The target was a polymer-forming cytoskeletal family protein from Planctomycetia.

Target sequence: MNQILASSLIFFGMMAGGVSAAADITIRKSGALAWTVDEKGAIRERGKKVGSIDSNGKVRKNGALIGEIESGGTIRRSGSKIGSVESGGKVRKQGRLIGEVNSGGTIRQSGRSWGSSSNCCDDQGRRKVVAVIVFFGGFFN

Starting binder: SRPVTLAEFEADVLSEPDEDAPSPGSFRAWLEDLLANGVTEAELRRVQRRLRGRRRRNFRAGLRAALA

The two are predicted to dock like this:
């Protein structure tokens, strides 16, 4: 009885989770939905996959490795450090503070509102958001 | 940035390889945005009817969640 019940609960949980439509991380720029990031790291614009961020922080665009976001927050393009995101969301370009993604998902650039994110923003989620806006959104430009 | 239109979204979904089909959660996010910008459930159901297989199943699941 107990082992059968435990197996049934595990099966139910796995089946329910397997069909879940849990929301992606969303990223809005100037109020318009611009990107989503799913649980597997797929980055989409308007339903089209434009890149990915894997569990090791490797960032790909159209299948090509273009950079990395390290667990410590270092942002690299082709192996070279181009910036960082701190615990708590401060974003630096080559050491200069230029923006922030706060715990509520507000994205600021150079003291101004740039966009927002939903279904984020523990430190790992903020790192994913920063990777997207830097590598796909022109945040460092 | 302007909101995506339903036609743009549908074209992008149809152009993807099957292995890159959006998950239900990915569909949910974009469908919520389309609904918020005035696309109707009837219009989305018409798009659903053009999809097959995994894309149709995932679209339907995402739409159900977006309407809940």
């Amino acid at each position: 009885m107990n082992q059968i019940l435990a197996s049934s609960l595990i099966f139910f949980g796995m089946m329910a989770g397997g069909v879940s439509a849990a929301a992606d991380i969303t990223i809005r720029k100037s109020g318009a939905l611009a990107w989503t990031v799913d649980e597997k790291g797929a980055i989409r614009e308007r339903g089209k996959k434009v890149g990915s961020i894997d569990s090791n922080g490797k960032v790909r665009k159209n299948g090509a490795l273009i950079g990395e976001i390290e667990s410590g927050g270092t942002i690299r393009r082709s192996g070279s450090k181009i910036g960082s995101v701190e615990s708590g969301g401060k974003v630096r370009k080559q050491g200069r503070l230029i923006g922030e993604v706060n715990s509520g998902g507000t994205i600021r650039q150079s003291g101004r509102s740039w966009g927002s994110s939903s279904n984020c923003c523990d430190d790992q989620g903020r790192r994913k958001v920063v990777a997207v806006i830097v590598f796909f959104g022109g945040f460092f430009n | 940035s302007r909101p995506v239109t339903l036609a743009e979204f549908e074209a992008d979904v149809l152009s993807e390889p099957d292995e890159d089909a959006p998950s239900p959660g990915s569909f949910r996010a974009w469908l919520e945005d389309l609904l918020a910008n005035g696309v109707t459930e009837a219009e989305l159901r018409r798009v659903q009817r053009r999809l097959r297989g995994r894309r149709r199943r995932n679209f339907r699941a995402g739409l159900r969640a977006a309407l809940a």

All structures and outcomes here were computed, and none was measured in an assay.

## Variant 1: W30L

Predicted binding after W30L was weaker than for the starting binder. The tryptophan, in the binder's second helix, lay against target residues L33 through T36, E45 and R46, and hydrogen-bonded to T36. Leucine reached only L33 and G47, and binder F9 also came away from the target. A smaller side chain with no hydrogen-bond donor probably could not replace the indole, so the starting design remained the parent.

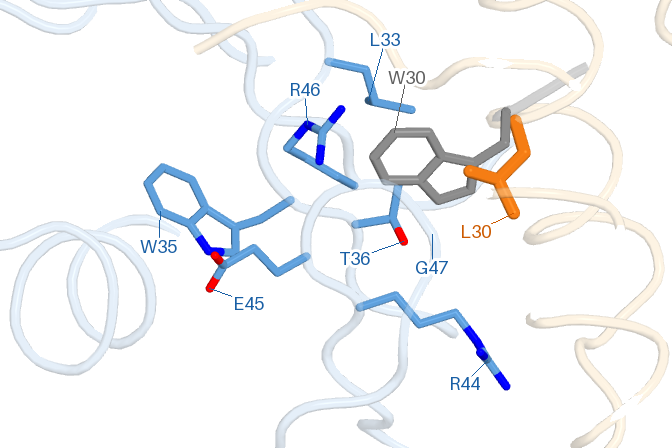
W30L near target L33, W35, T36 and R46, with the old side chain gray, the new one orange and target residues blue. Here and below, any dashes link polar atoms that lie close in one sampled model; the description keeps to bonds found in a majority of the models.

## Variant 2: R28W

Next came R28W, which appeared to impair binding in the model. Binder R28, also in helix 2, touched target A23 and hydrogen-bonded to the backbone of target A21. Tryptophan kept the first contact but lost the bond, suggesting that arginine's long, flexible polar reach mattered more here than aromatic surface.

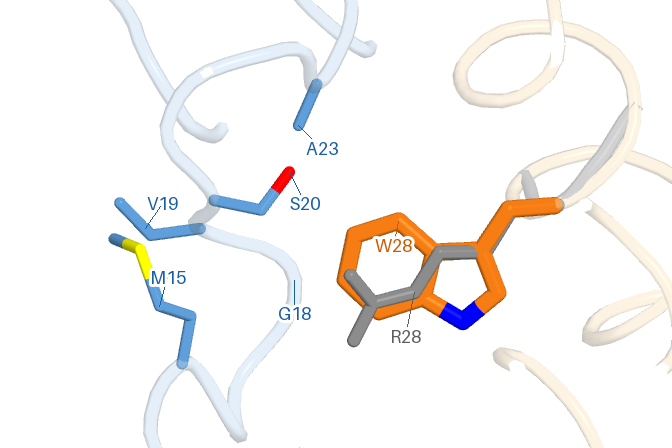
R28W near target M15, V19 and A23, with the old binder laid onto the new pose.

## Variant 3: E16W+P22D

Against the parent, E16W+P22D was predicted to be worse. Both positions lay in a binder loop. W16 traded the glutamate's contacts with target K48 and the K49 backbone for R44 and the G47 backbone, while D22 gave up proline's contact with R44 and formed a salt bridge with target K40. Binder D12 also lost its salt bridge to target R46. The new contacts apparently did not repay the losses, though neither mutation could be blamed alone.

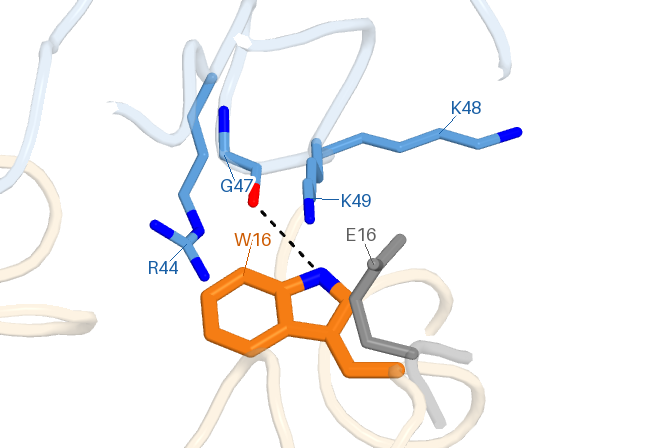
E16W beside target R44, G47, K48 and K49.

## Variant 4: F9V+A29L

F9V+A29L seemed to diminish predicted affinity sharply, and the binder could no longer be placed with confidence. In the parent, F9 in helix 1 rested on target R46 and G47, while A29 in helix 2 only grazed target T26, L33 and T36. Valine may have left a gap, or leucine may have crowded the interface.

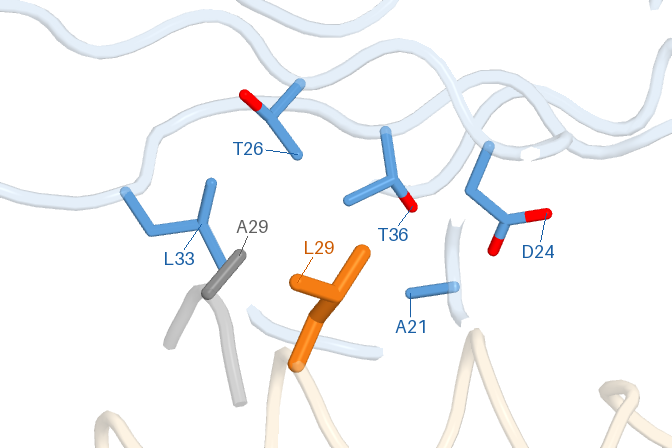
A29L near target T26, L33 and T36.

## Variant 5: S26K

With S26K, modelled binding appeared greatly diminished, and no reliable arrangement emerged. The serine, in helix 2, had hydrogen-bonded to target D24 through both its side chain and its backbone. Lysine might look a natural partner for an aspartate, but this close approach probably needed a short side chain.

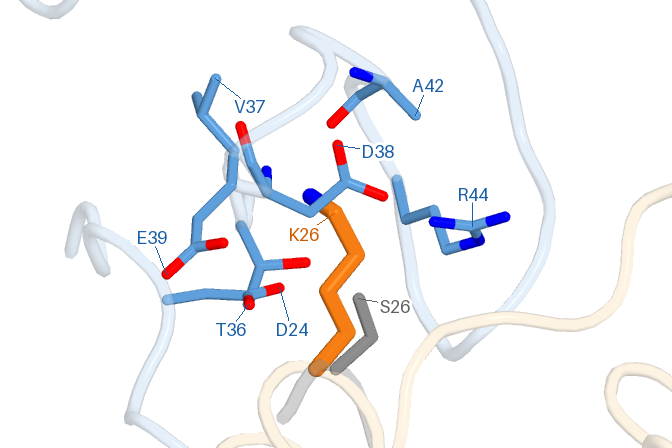
S26K near target D24, T36 and D38, with the variant laid onto the earlier design's pose.

## Variant 6: D20N

D20N was predicted to bind far better than the parent and took its place. This loop residue hydrogen-bonded to target R44 through its backbone both before and after. Neighbouring binder A21 gained a backbone bond to R44 as well, while binder R28 lost contact with target A23. The aspartate had made no salt bridge, so a neutral amide may have let the loop settle better at little cost, although the contacts only partly explained so large a gain.

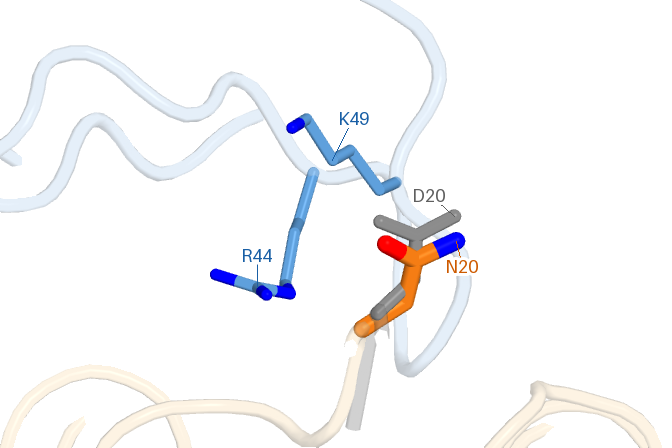
D20N beside target R44 and K49.

## Variant 7: F9L+V13R

Predicted binding after F9L+V13R was much weaker than for the D20N parent, and the binder's position became uncertain. Both mutations fell in helix 1, where F9 covered target R46 and G47, and V13 just brushed G47. Losing the flat ring could have been responsible, as could bringing an arginine toward a target stretch already rich in positive charge.

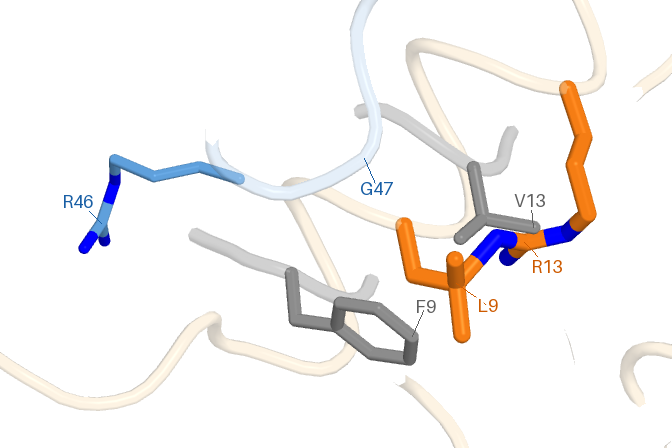
F9L and V13R beside target R46 and G47.

## Variant 8: E16R+R57W

The model suggested that E16R+R57W severely impaired binding, leaving no trustworthy complex. Binder E16 had lain against target K48, whereas R57, in helix 4, had no consistent target contact. Charge reversal beside a lysine was the more obvious suspect, but an effect of W57 on the binder's own fold could not be excluded.

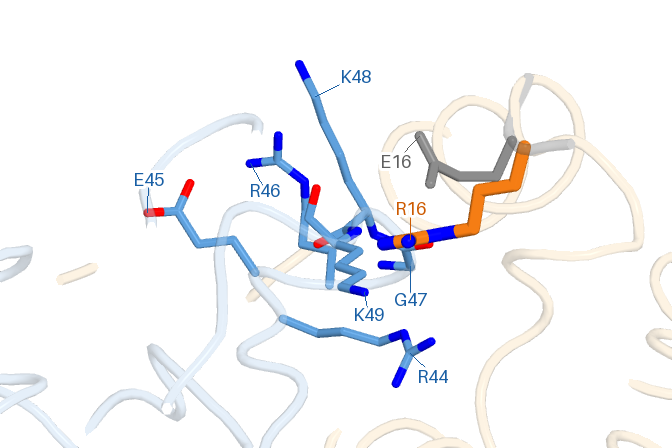
E16R near target R44, K48 and K49, with the variant laid onto the earlier design's pose.

## Variant 9: S26H

S26H came out far worse than the parent in the prediction, without a dependable binding geometry. Histidine can donate a hydrogen bond, as the serine did to target D24, but it does so from a bulky ring. Together with S26K, this pointed to a limit on size at this position.

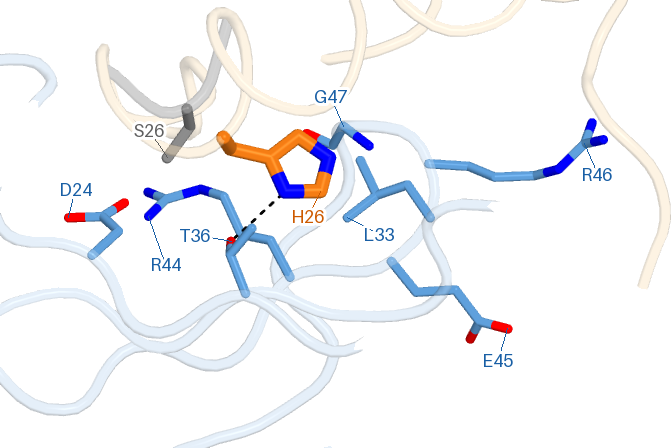
S26H near target D24, L33, T36 and R44.

## Variant 10: R28F

R28F seemed to cut computed affinity substantially. The phenylalanine side chain could not make the arginine's hydrogen bond to the target A21 backbone and only skimmed target S8. Further off, binder F9 and D12 lost contact with target G47, and W30 lost a bond to the target R46 backbone. As with tryptophan, an aromatic ring appeared a poor substitute for this polar anchor.

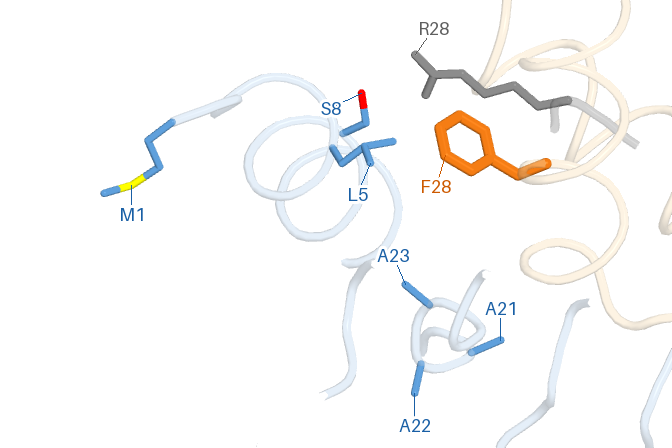
R28F near target S8, A21 and A23.

## Variant 11: D12N+W30R

In the presence of D12N+W30R, predicted binding fell steeply and the model found no convincing placement. Binder D12, in helix 1, had formed a salt bridge with target R46, and W30 had spanned the patch from L33 to R46. The pair removed that bridge and swapped a broad ring for a positive charge beside R46, and this variant alone could not separate the two effects.

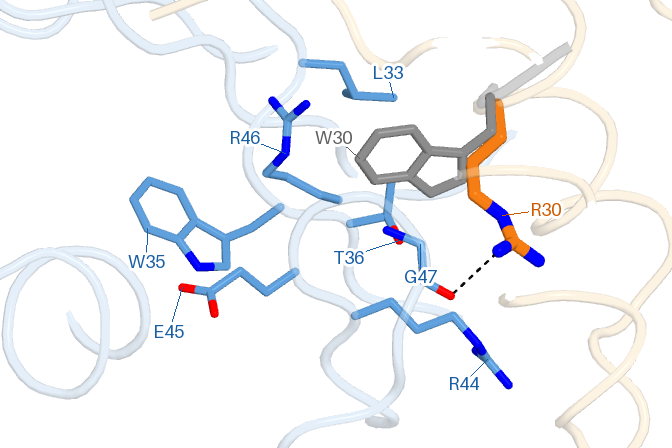
W30R near target L33, W35, T36 and R46.

## Variant 12: D12N+P22A

D12N+P22A was expected to bind better than the parent and was carried forward, with D20N retained. N12 gave up the salt bridge to target R46 but hydrogen-bonded to its backbone and stayed against K48. A22 touched target R44, as the proline had. Binder R2 and P3 gained contacts with target R46 and A32 respectively, while binder A21 lost its bond to R44 and both F9 and W30 lost a contact with R46.

Neither mutation could claim the gain alone. Still, D12N was evidently tolerable here, making W30R the likelier culprit in the previous variant.

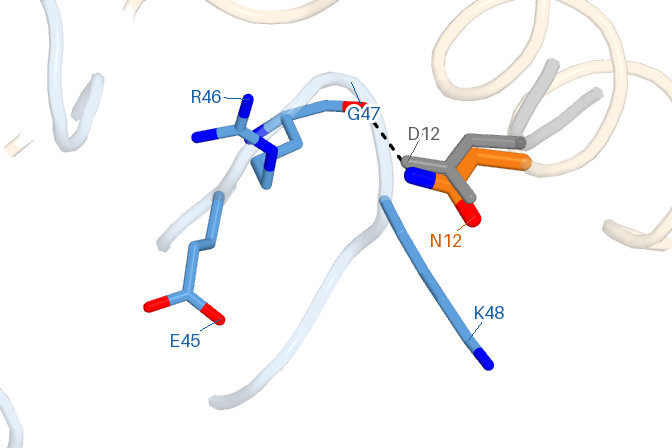
D12N beside target E45, R46, G47 and K48.

## Variant 13: N12K+N20A

Modelled binding after N12K+N20A was far weaker than for the new parent, with no credible docked structure. Lysine replaced the amide that bonded to the target R46 backbone and may have been repelled by R46 and K48. Alanine could in principle keep position 20's backbone bond to target R44, but might have altered the loop's shape.

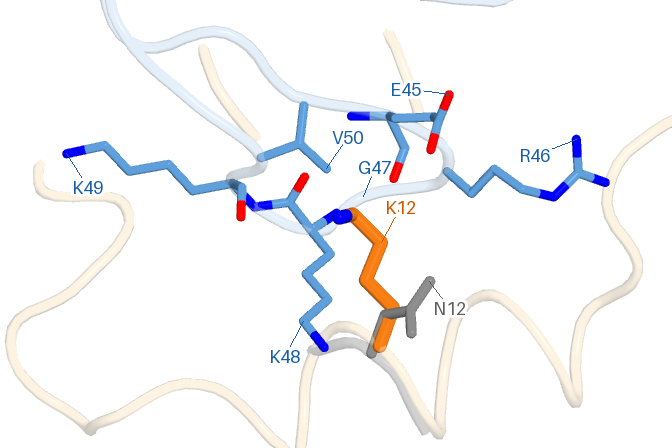
N12K near target R46, G47 and K48, with the variant laid onto the earlier design's pose.

## Variant 14: P3M+A22V

P3M+A22V appeared to impair binding markedly in the prediction. M3, near the binder's N-terminus, kept the backbone bond to target R46 but lost proline's contact with target A32, and V22 still touched R44. Binder E16 lost its salt bridge to R44 and its bond to the K49 backbone, although binder F9, A21 and S23 gained contacts. Losing proline's rigidity or adding a branched side chain may have shifted the loops, but this mixed exchange did not fully explain the drop.

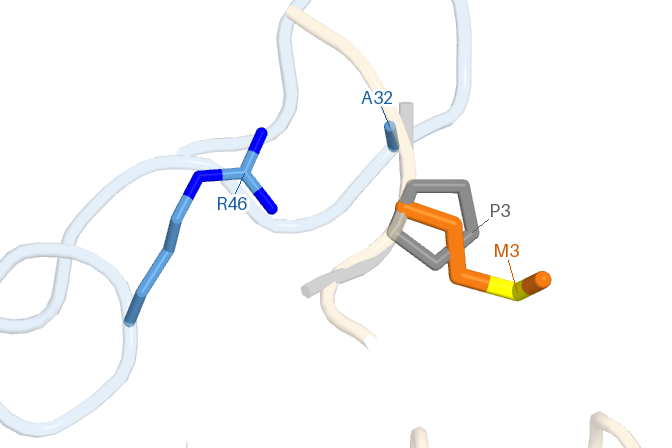
P3M beside target A32 and R46.

## Variant 15: E8V+F9M

Relative to the parent, E8V+F9M was computed to be much worse, and its placement was unreliable. Binder E8 had formed a salt bridge with target R46, and F9 had rested on G47. Helix 1 thus lost both an acid and a flat ring facing this target loop, and either loss could have mattered.

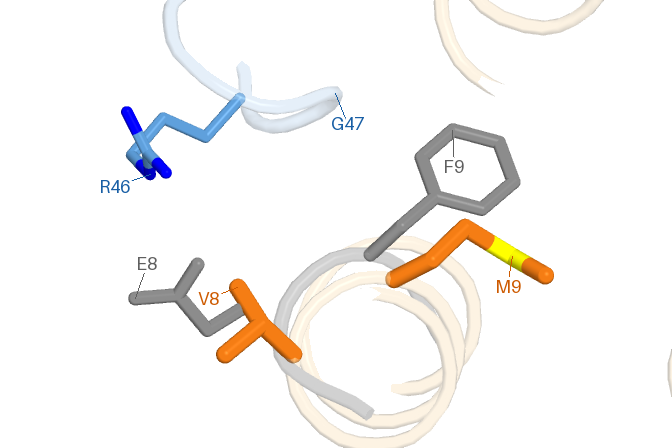
F9M and E8V near target R46 and G47, with the variant laid onto the earlier design's pose.

## Variant 16: F9N

F9N seemed to reduce predicted affinity drastically, leaving the binding mode unresolved. This mutation isolated position 9. Glycine exposes its backbone, so target G47 offered a flat surface that a phenyl ring could cover and a small polar amide probably could not. F9 may also have supported the binder's own fold.

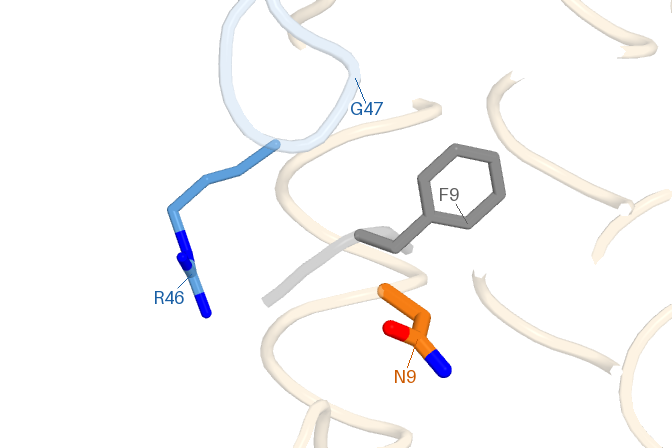
F9N near target R46 and G47, with the variant laid onto the earlier design's pose.

## Variant 17: F9S+S26N

With F9S+S26N, modelled binding appeared strongly diminished, again without a well-defined complex. Serine removed the ring over target G47, and asparagine replaced the hydroxyl that suited target D24. Since mutating position 9 alone had already been costly, this said little about asparagine at 26.

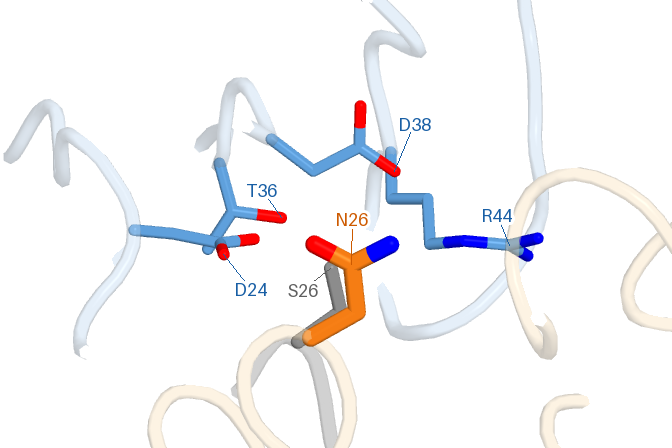
S26N near target D24, T36 and D38, with the variant laid onto the earlier design's pose.

## Variant 18: W30S

W30S was predicted to bind far worse than the parent, and could not be positioned with any certainty. Serine kept a hydrogen-bond donor but had neither the reach nor the surface of the indole, which bonded to target T36 and covered L33 through T36 and E45 through G47. Like leucine, it was probably too small for the site.

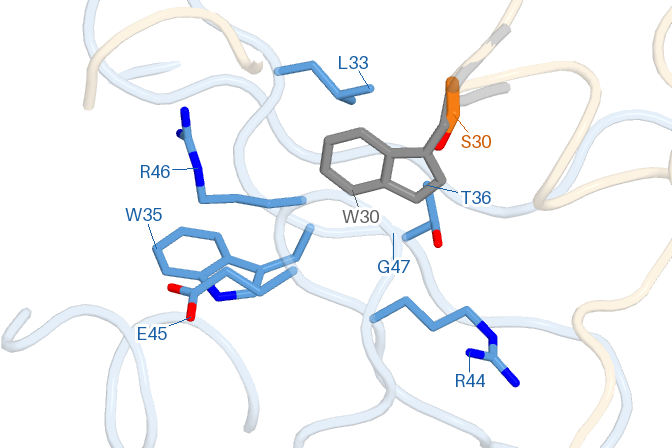
W30S near target L33, W35, T36 and R46.

## What the target wanted

The best design was variant 12, which carried D12N+D20N+P22A. Its interface was modelled with confidence, and it was predicted to bind far better than the starting binder.

Final binder: SRPVTLAEFEANVLSEPDENAASPGSFRAWLEDLLANGVTEAELRRVQRRLRGRRRRNFRAGLRAALA

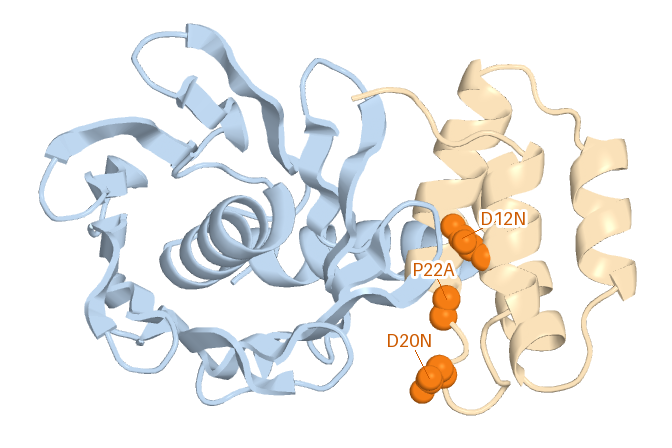
The whole final complex, with the target pale blue, the binder pale orange and side chains that differ from the start shown as orange spheres.

The predictions favored two aromatic anchors on the binder: W30, spread across target L33 through T36 and E45 through G47, and F9, over G47. They also favored a small hydroxyl at binder 26 for target D24, and arginine at binder 28 for the target A21 backbone. Single mutations supported all four preferences. Binder D33 added a salt bridge to target R28, although it was never varied.

Along the target's basic stretch from R44 to K49, the predictions favored a mixture of acids and neutral residues. Binder E8 and E16 paired with R46 and R44, while N12 and N20 made hydrogen bonds involving backbone atoms. Asparagine at 20 was the only gain traced to one mutation. The roles of N12, A22, P3 and the two glutamates rested on contacts and paired mutations.

The changes to avoid, by these predictions, were shrinking either aromatic anchor, putting bulk at 26 and putting an aromatic ring at 28. New positive charges at 12, 13, 16 or 30 also accompanied large predicted losses, though always alongside a second mutation.